Target, small ribosomal subunit protein uS15 from Roseiflexus castenholzii: MALEKDEKTAIITDYQIHSSDTGSPQVQVALLTERINGLIEHLKVHPHDHHSRRGLLKLVGRRRRLLAYLASKDKDAYRKLIDSLGLRR

Starting antibody Fv: VH: EVQLVQSGAEVKKPGASVKVSCKASGYFIMIYDVHWVRQAPGQGLEWIGYIDPLFGETTYRRKFQGRVTMTADTSTSTVYMELSSLRSEDTAVYYCARDFGDRIFSGLAYWGQGTLVTVSS VL: DVQVTQSPSSLSASVGDRVTITCRSSQSLRSSGSVDGLSWYLHKPGKAPQLLIYEGDYRASGVPDRFSGSGSGTDFTLTISSLQPEDFATYYCQQYYSTHWTFGQGTKVEIK

Computed backbone of the complex, before any changes:
């Protein structure tokens, strides 16, 4: 599920390292998380939509790789981001 | 709230099979691995394996390879573990447990209540 | 498989005591040089295990701050700064660094 422009802007603002940050691991993970959550809600209603199931896997894998990168570079930022996004629930 | 509710206690004879269910609620099961852990009387915790419910991919501890099968039914939010060719040493409490996040770094934060499986002649 | 070994196997302690339990891995559990693939659990008979510490030193949500994890690589310690009546239990370390997870043999903490 693609994000609306206003939703994308709000996420970038909330997670940016500085005002021009639109590509940091933190921003990228936050954007992926919102897309993943959207696909999860979609799949609750349409559980056999194989295209969306495949899309969900791709997004989860990309988020996992970005989180692993962040953890290798800055453990405290990684832990803060995970907590902020509720990924340890 | 995240909850894992397991099926009830089982009594089996040697050579039989048992299938334990683990019904999840409070989260979307497709993106969280479910692990199975057992404890035999007087013994420590023993990891059995896990299932990735999204694709049904499994990894089993070597000693259970060939005797254990884990499956997931995402439409009912239920994971199953079947153990075949039961022996008396398989008598144990069997737990399902969910790891934390989307498989980045793990910890089993949510556990089922346990299912006692007794294997006796 | 990666093996983890706890010490001691059991100990006797009184309420208020400081308790330490060690866990040694057959190989380093450090992932990419930043976090360790090691957890600590508390287990009481008739109850499900409870996660205390993960990533070597990070306390799980809702776990009292008297529990702390330390160490890295191959050597890890669980510390209970002031033992409470509800802390008499068996404690397990567990590595999740490899695809095949393993638990330590357990450390039983008994009332003195």
């Amino acid at each position: 599920m693609a994000l609306e422009k206003d939703e994308k802007t709000a996420i970038i603002t909330d997670y940016q390292i500085h005002s021009s940050d639109t590509g940091s691991p933190q921003v990228q993970v936050a954007l992926l998380t919102e897309r993943i959550n959207g696909l999860i809600e979609h799949l609750k209603v349409h559980p056999h939509d194989h295209h969306s199931r495949r899309g969900l896997l791709k997004l989860v894998g990309r988020r996992r790789r970005l989180l692993a990168y962040l953890a290798s570079k800055d453990k405290d930022a990684y832990r803060k981001l995970i907590d902020s996004l509720g990924l340890r629930r | 709230e995240v909850q894992l509710v397991q099926s009830g206690a089982e009594v089996k004879k040697p050579g039989a099979s048992v299938k334990v269910s683990c019904k999840a609620s409070g989260y979307f099961i497709m993106i969280y691995d479910v692990h199975w852990v057992r404890q035999a009387p007087g013994q420590g915790l023993e990891w059995i394996g896990y299932i990735d419910p999204l694709f049904g991919e499994t990894t089993y501890r070597r000693k259970f390879q060939g005797r254990v099968t884990m499956t997931a039914d995402t439409s009912t939010s239920t994971v199953y573990m079947e153990l075949s060719s039961l022996r008396s040493e398989d008598t144990a409490v069997y737990y399902c447990a969910r790891d934390f996040g989307d498989r980045i770094f793990s910890g089993l934060a949510y556990w089922g209540q346990g299912t006692l499986v007794t294997v006796s002649s | 498989d990666v093996q983890v070994t706890q010490s001691p196997s059991s100990l006797s302690a009184s309420v208020g005591d400081r308790v330490t339990i060690t866990c040694r891995s057959s190989q380093s559990l450090r992932s990419s040089g930043s976090v360790d693939g090691l957890s600590w659990y508390l287990h009481k008979p008739g109850k499900a295990p409870q996660l205390l510490i993960y990533e070597g030193d990070y306390r799980a949500s809702g776990v009292p701050d008297r529990f702390s994890g330390s160490g890295s690589g191959t050597d890890f310690t669980l510390t209970i700064s002031s033992l409470q009546p509800e802390d008499f239990a068996t404690y397990y370390c567990q590595q999740y660094y490899s695809t095949h997870w393993t638990f330590g043999q357990g450390t039983k903490v008994e009332i003195k």

The site spans helical residues from Ile36 to Asp83, many hydrophobic or positively charged, and the loop residues Leu87, Arg88 and Arg89. Binder residues are marked VH or VL, unmarked residues are the target's, and numbering is sequential along each chain. All structures and binding outcomes here are computed, not measured.

## Mutant 1

Problem: Is VH Arg103Leu + VL Tyr54Val + VL Tyr58Asp predicted to bind more strongly or weakly than the start?

Solution: More weakly. Neither antibody is placed reliably on the target, so contacts cannot say why. The start remains the working design.

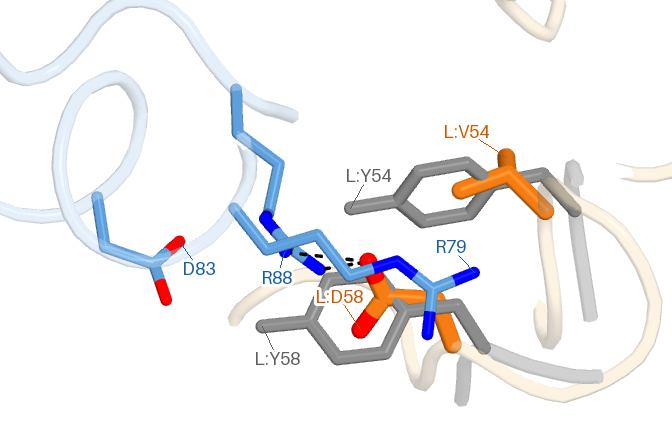
VL Tyr58Asp + VL Tyr54Val with Arg79, Asp83 and Arg88, showing old side chains in gray, new ones in orange and target residues in blue. Only one of the repeated predictions is pictured each time, with dashes for its possible hydrogen bonds; only those that persist from model to model count as bonds in the text.

## Mutant 2

Problem: Does VH Ile31Leu + VH Ile104Val + VL Val35Phe sacrifice predicted binding strength?

Solution: Yes. All three loop positions stay hydrophobic, and no dependable pose emerges to explain the loss.

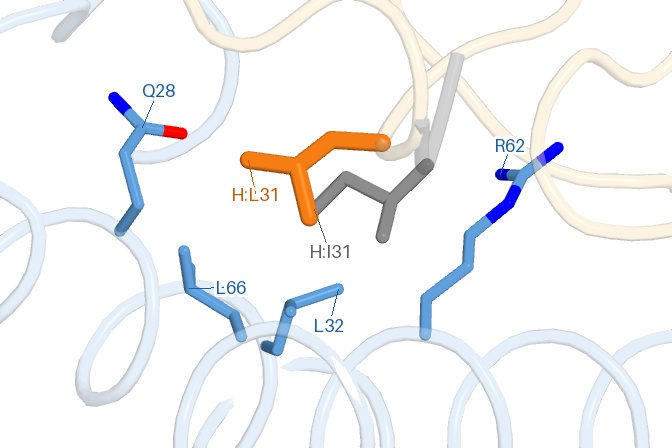
VH Ile31Leu with Gln28, Leu32, Arg62 and Leu66, the old binder overlaid on the new pose.

## Mutant 3

Problem: Might VH Phe100Thr + VH Gly107Pro + VL Val35Phe be expected to bind more poorly?

Solution: Yes, poorer binding is expected. Proline may restrict CDR-H3, but the placement is too uncertain to tell.

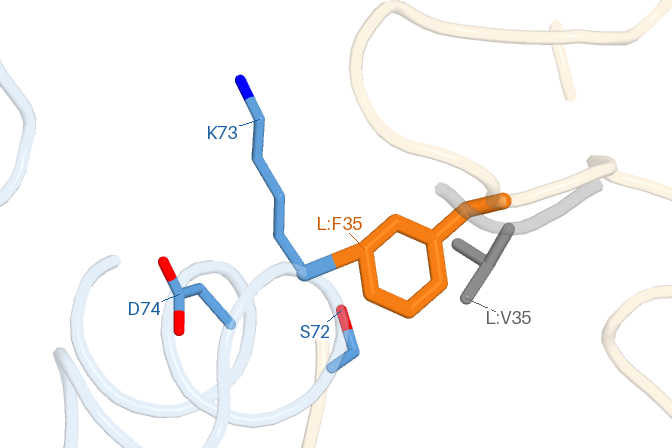
VL Val35Phe with Ser72, Lys73 and Asp74, the old binder overlaid on the new pose.

## Mutant 4

Problem: How should VH Gly56Asp + VH Gly101Phe + VH Phe105Asp rank against the working design?

Solution: Above it in predicted binding, so it becomes the working design. A credible pose appears. In CDR-H3, VH Phe101 rests against Ile36, Ile40, Val60 and Arg63, and VH Asp105 forms a salt bridge with Arg88. VH Asp56 makes no consistent contact. Hydrophobic burial and charge pairing plausibly help, though neither is tested alone.

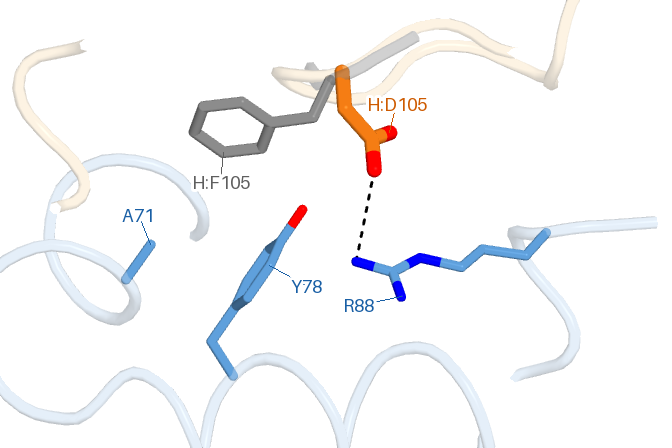
VH Phe105Asp with Ala71, Tyr78 and Arg88.

## Mutant 5

Problem: VH Ile31Leu + VL Ser34Gly + VL Val35Phe: keep or toss?

Solution: Keep; predicted binding improves, and all three changes carry forward. VL Phe35 covers Ala71, Lys75 and Tyr78, where the smaller valine reaches only Lys75. VL Gly34 gives up a backbone hydrogen bond to Lys75, and VH Leu31 retains the contact with Ile40. Elsewhere, VH Phe101 trades Ile36 for Leu67, Ile82 and Leu87, while VH Phe28 leaves Leu43. The gain may reflect this wider repacking.

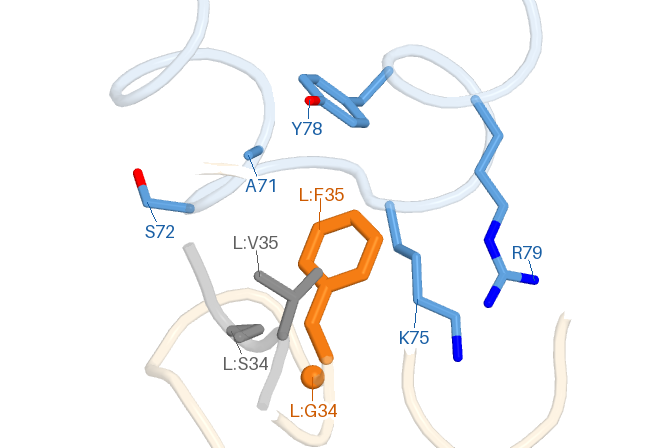
VL Val35Phe + VL Ser34Gly with Ala71, Lys75 and Tyr78.

## Mutant 6

Problem: What does VH Phe100Thr + VH Ile104Val + VL Ser31Asp + VL Gly33Asn do to binding?

Solution: It greatly impairs predicted binding, and the pose becomes unreliable. In the working design, VH Phe100 lies against Arg88 and VH Ile104 against Arg64, Leu67, Ala68 and Tyr78, while the two VL positions make little contact. Losing the ring beside Arg88 may contribute.

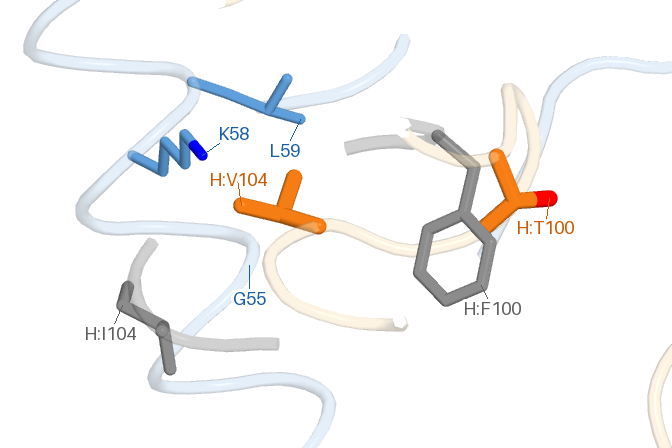
VH Ile104Val + VH Phe100Thr with Gly55, Lys58 and Leu59, the old binder overlaid on the new pose.

## Mutant 7

Problem: Is VH Arg98Glu + VH Phe100Glu + VH Ile104Leu + VL Glu55Gln a stronger or weaker binder in the model?

Solution: It is predicted to be far weaker, with no trustworthy pose. The changes replace VH Arg98, which hydrogen-bonds to the Arg89 backbone, VL Glu55, which pairs with Arg79, and two packing residues. Adding negative charge apparently cannot substitute for specific contacts, even against a basic surface.

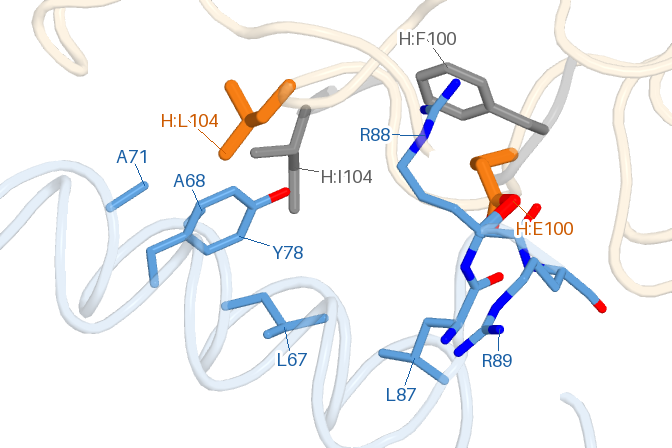
VH Ile104Leu + VH Phe100Glu with Leu67, Tyr78 and Arg88.

## Mutant 8

Problem: Does VH Arg103Gly + VH Ile104Val + VH Ala109Glu + VL Gly33Asn sacrifice predicted binding strength?

Solution: No, predicted strength improves, and this becomes the working design. VH Gly103 removes a positive charge beside Arg64, plausibly easing repulsion in this pose, although mutant 1 also drops that arginine without a net gain. VH Val104 keeps Leu67, Ala68 and Tyr78 and exchanges Arg64 for Ala71. VH Glu109 and VL Asn33 only graze the target. Meanwhile, VH Phe101 moves from Leu67, Ile82 and Leu87 to Arg64, and VH Asp102 settles against Leu67 and Tyr78.

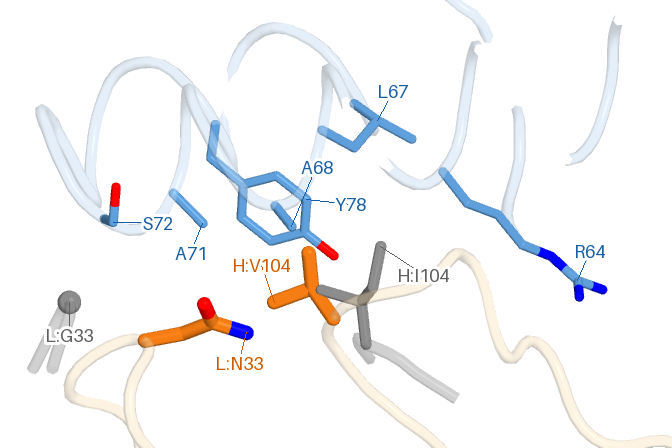
VH Ile104Val + VL Gly33Asn with Arg64, Leu67, Ala68, Ala71 and Tyr78.

## Mutant 9

Problem: Might VH Phe100Ser + VH Phe101Gln + VH Val104Ser be expected to bind more poorly?

Solution: Yes, much poorer binding is expected, and the antibody loses its defined position. Three side chains that cover Arg88, Arg64 and the patch around Leu67 all turn polar, probably removing too much nonpolar surface from CDR-H3.

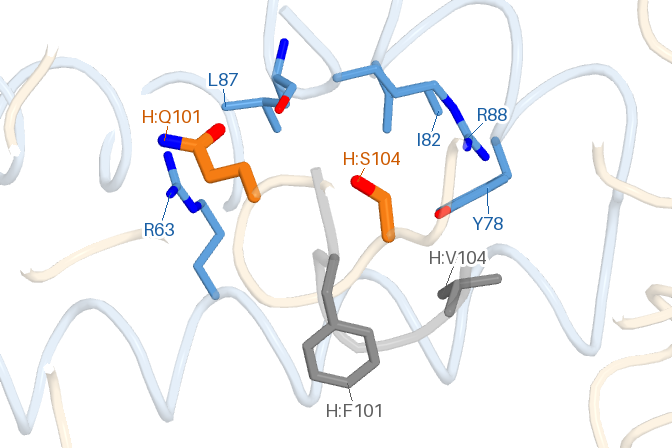
VH Val104Ser + VH Phe101Gln with Arg63, Tyr78, Ile82 and Leu87, the old binder overlaid on the new pose.

## Mutant 10

Problem: How should VH Met30Asp + VH Pro53Gln + VH Arg98Glu + VL Tyr58Val rank against the working design?

Solution: Far below it in predicted binding, without a reliable pose. Each replaced residue meets an arginine: VH Met30 and VL Tyr58 lean on Arg53 and Arg79 respectively, VH Pro53 makes a backbone hydrogen bond to Arg53, and VH Arg98 bonds to the Arg88 backbone. Which loss matters most is unresolved.

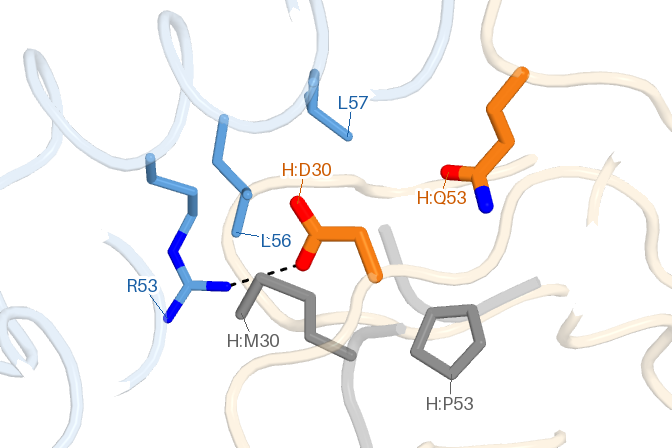
VH Met30Asp + VH Pro53Gln with Arg53, Leu56 and Leu57.

## Mutant 11

Problem: VH Phe100Trp + VL Gly34Glu + VL Phe35Val: keep or toss?

Solution: Either; predicted binding is about the same, and the working design stays. VH Trp100 preserves aromatic packing on Arg88. VL Val35 loses Ala71 and Tyr78 and, like VL Glu34, merely brushes Lys75. The VH Asp52 salt bridge to Arg64 also goes. VL Phe35 may therefore be dispensable, unless the other changes compensate.

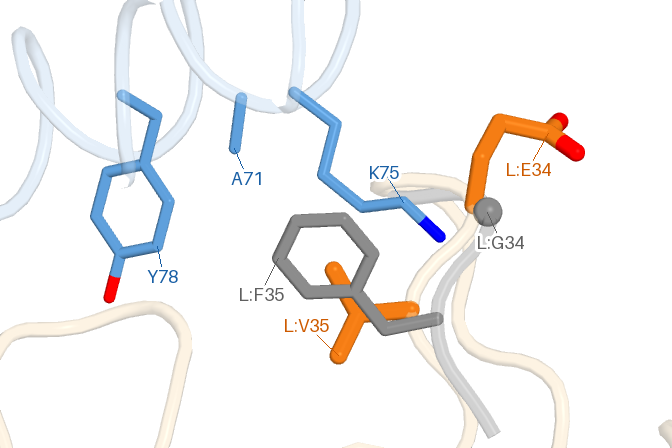
VL Phe35Val + VL Gly34Glu with Ala71, Lys75 and Tyr78.

## Mutant 12

Problem: What does VH Phe55Tyr + VH Asp105Pro + VH Gly107Ala do to binding?

Solution: It impairs predicted binding. VH Tyr55 adds a hydrogen bond to the Leu57 backbone but leaves Arg64, and neither VH Pro105 nor VH Ala107 holds a contact. Arg88 loses its salt bridges to both VH Asp105 and VH Asp102, a likely cost, and VH Val104 slips off Leu67 and Ala68.

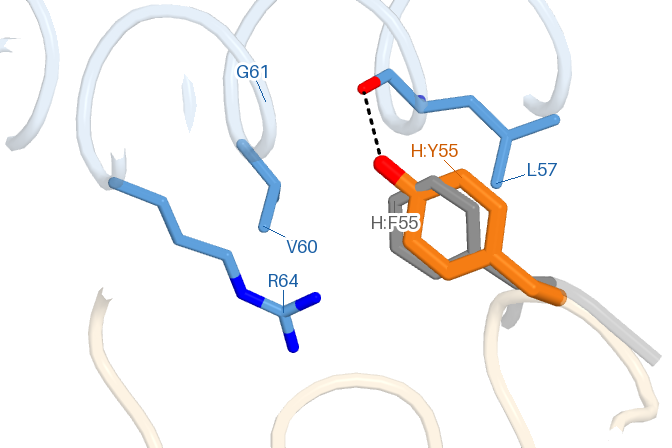
VH Phe55Tyr with Leu57, Val60, Gly61 and Arg64.

## Mutant 13

Problem: Is VH Leu31Ile + VH Asp99Gln + VH Phe100Gly predicted to bind more strongly or weakly?

Solution: More weakly. VH Ile31 keeps Ile40 and Leu56, and VH position 99 has no lasting contact either way. VH Gly100 has no side chain to lay against Arg88, which may explain the decline, along with lost contacts from VH Asp52 and VH Phe101 to Arg64.

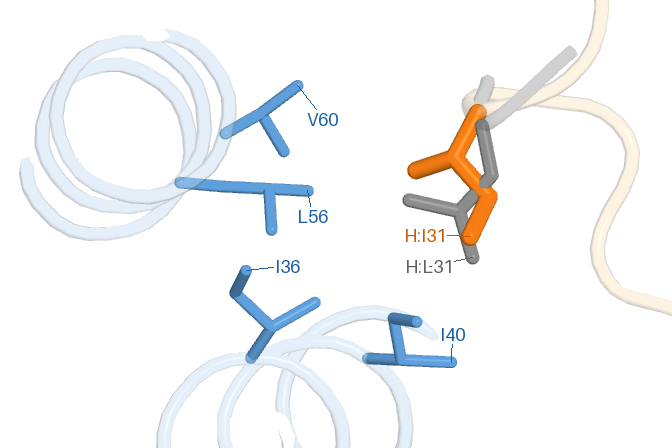
VH Leu31Ile with Ile36, Ile40, Leu56 and Val60.

## Mutant 14

Problem: Does VH Phe28Trp + VL Phe35Met + VL Tyr58Met sacrifice predicted binding strength?

Solution: Yes. VH Trp28 reaches Leu56 as well as Ile40 and Leu43, and VL Met58 still meets Arg79, but VL Met35 misses Tyr78. Hydrogen bonds from VH Tyr32 and VH Arg98 to the backbone of Leu87 and Arg88 disappear, perhaps outweighing gains such as a VL Glu55 salt bridge to Lys75.

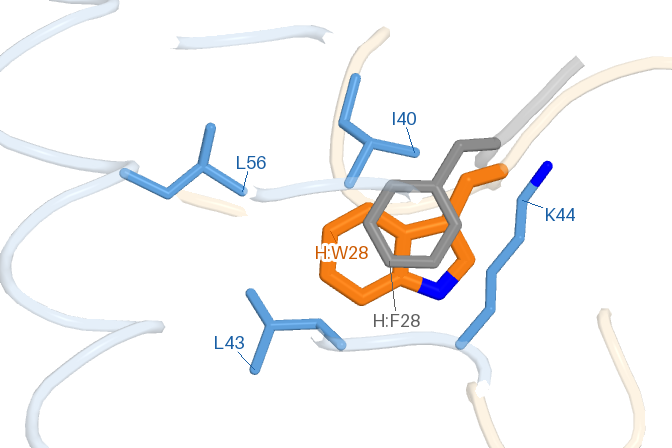
VH Phe28Trp with Ile40, Leu43, Lys44 and Leu56.

## Mutant 15

Problem: Might VH Met30Trp + VH Phe101Ile + VL Tyr54Gln be expected to bind more poorly?

Solution: Yes, far poorer binding is expected. VH Trp30 keeps Arg53 and gains Leu57, which VH Phe55 loses. VH Ile101 swaps packing on Arg64 for a backbone hydrogen bond, and VL Gln54 still bonds to Arg88. The backbone bonds to Leu87 and Arg88 vanish again, but the contacts do not fully explain so large a drop.

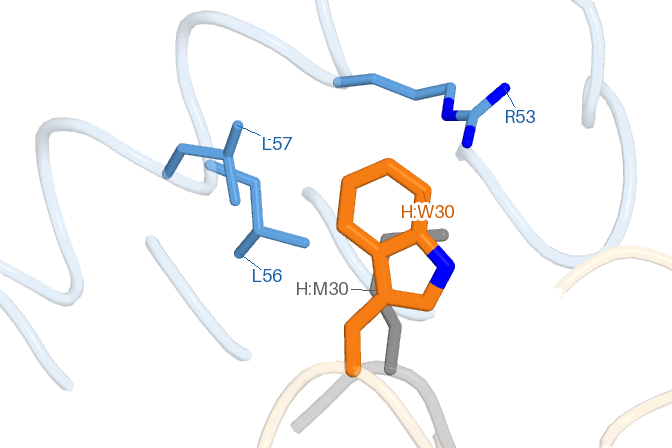
VH Met30Trp with Arg53, Leu56 and Leu57.

## Mutant 16

Problem: How should VH Phe101Glu + VH Asp102Trp + VH Asp105Trp rank against the working design?

Solution: Far below it in predicted binding, with no settled pose. The ring against Arg64 goes, as do both aspartates that pair with Arg88, one of which also hydrogen-bonds to Tyr78. Tryptophans cannot supply that charge and may crowd the loop.

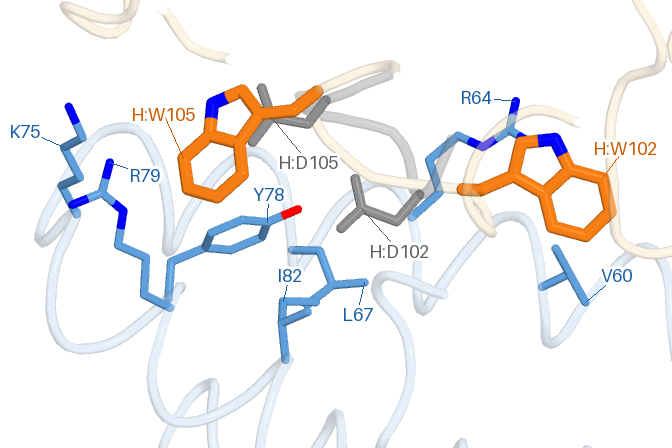
VH Asp102Trp + VH Asp105Trp with Arg64, Leu67, Tyr78 and Arg79.

## Mutant 17

Problem: VH Met30Leu + VH Phe100Ser + VL Gly56Ala: keep or toss?

Solution: Toss; predicted binding worsens. VH Leu30 stays on Arg53, and VL Ala56, like the glycine, has no stable contact. VH Ser100 touches and hydrogen-bonds to Arg88, but the VH Asp102 salt bridge is lost and VH Phe101 shifts. The new bond seems a poor trade for a ring and a charge pair.

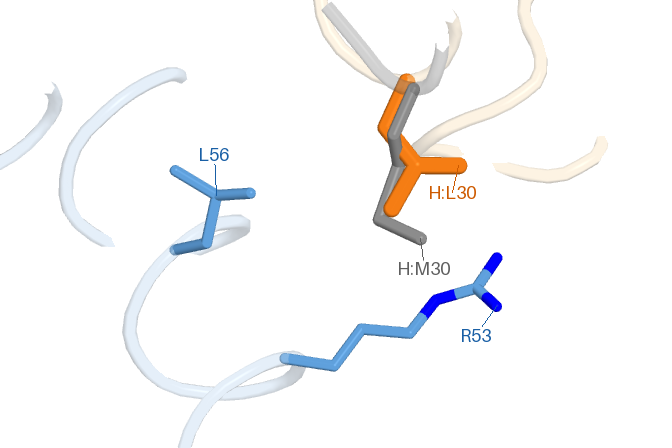
VH Met30Leu with Arg53 and Leu56.

## The resulting design

The best design is mutant 8, which also carries the changes of mutants 4 and 5: VH: EVQLVQSGAEVKKPGASVKVSCKASGYFIMLYDVHWVRQAPGQGLEWIGYIDPLFDETTYRRKFQGRVTMTADTSTSTVYMELSSLRSEDTAVYYCARDFFDGVDSGLEYWGQGTLVTVSS VL: DVQVTQSPSSLSASVGDRVTITCRSSQSLRSSNGFDGLSWYLHKPGKAPQLLIYEGDYRASGVPDRFSGSGSGTDFTLTISSLQPEDFATYYCQQYYSTHWTFGQGTKVEIK

It is predicted to bind far better than the start, with moderate confidence in the modelled interface.

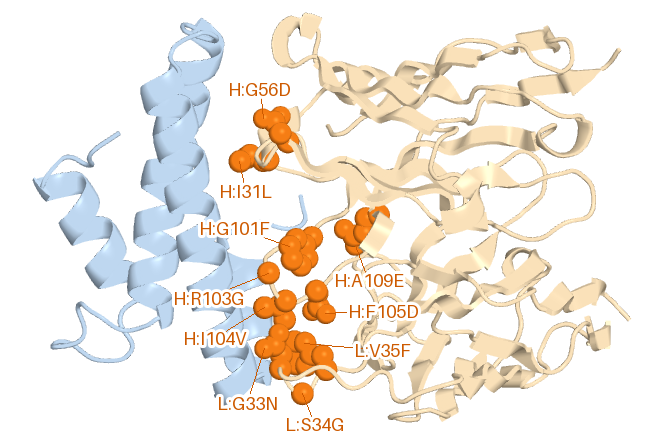
The final complex, with the target pale blue, the binder pale orange and side chains that differ from the start as orange spheres.

## What the predictions favor

The predictions favor surrounding Arg88 with an aromatic ring at VH 100, aspartates at VH 102 and VH 105, and a hydrogen bond from VL Tyr54, while VH Tyr32 and VH Arg98 hold the target loop's backbone.

Along the helices they favor hydrophobic side chains: VH Phe28, VH Met30, VH Leu31, VH Leu54 and VH Phe55 across Ile40, Leu43, Arg53, Leu56 and Leu57, VH Phe101 on Arg64, and a compact VH Val104 among Leu67, Ala68, Ala71 and Tyr78. VL Glu55, VL Asp57 and VL Tyr58 meet Arg79, whereas VL 35 appears more tolerant.

Because the changes come in groups, these preferences are inferences. They argue against a positive charge at VH 103 beside Arg64, small or polar residues at VH 100, polar replacements at VH 101 and VH 104, removing the acidic partners of Arg88, and adding bulk in CDR-H1 at the expense of existing hydrogen bonds.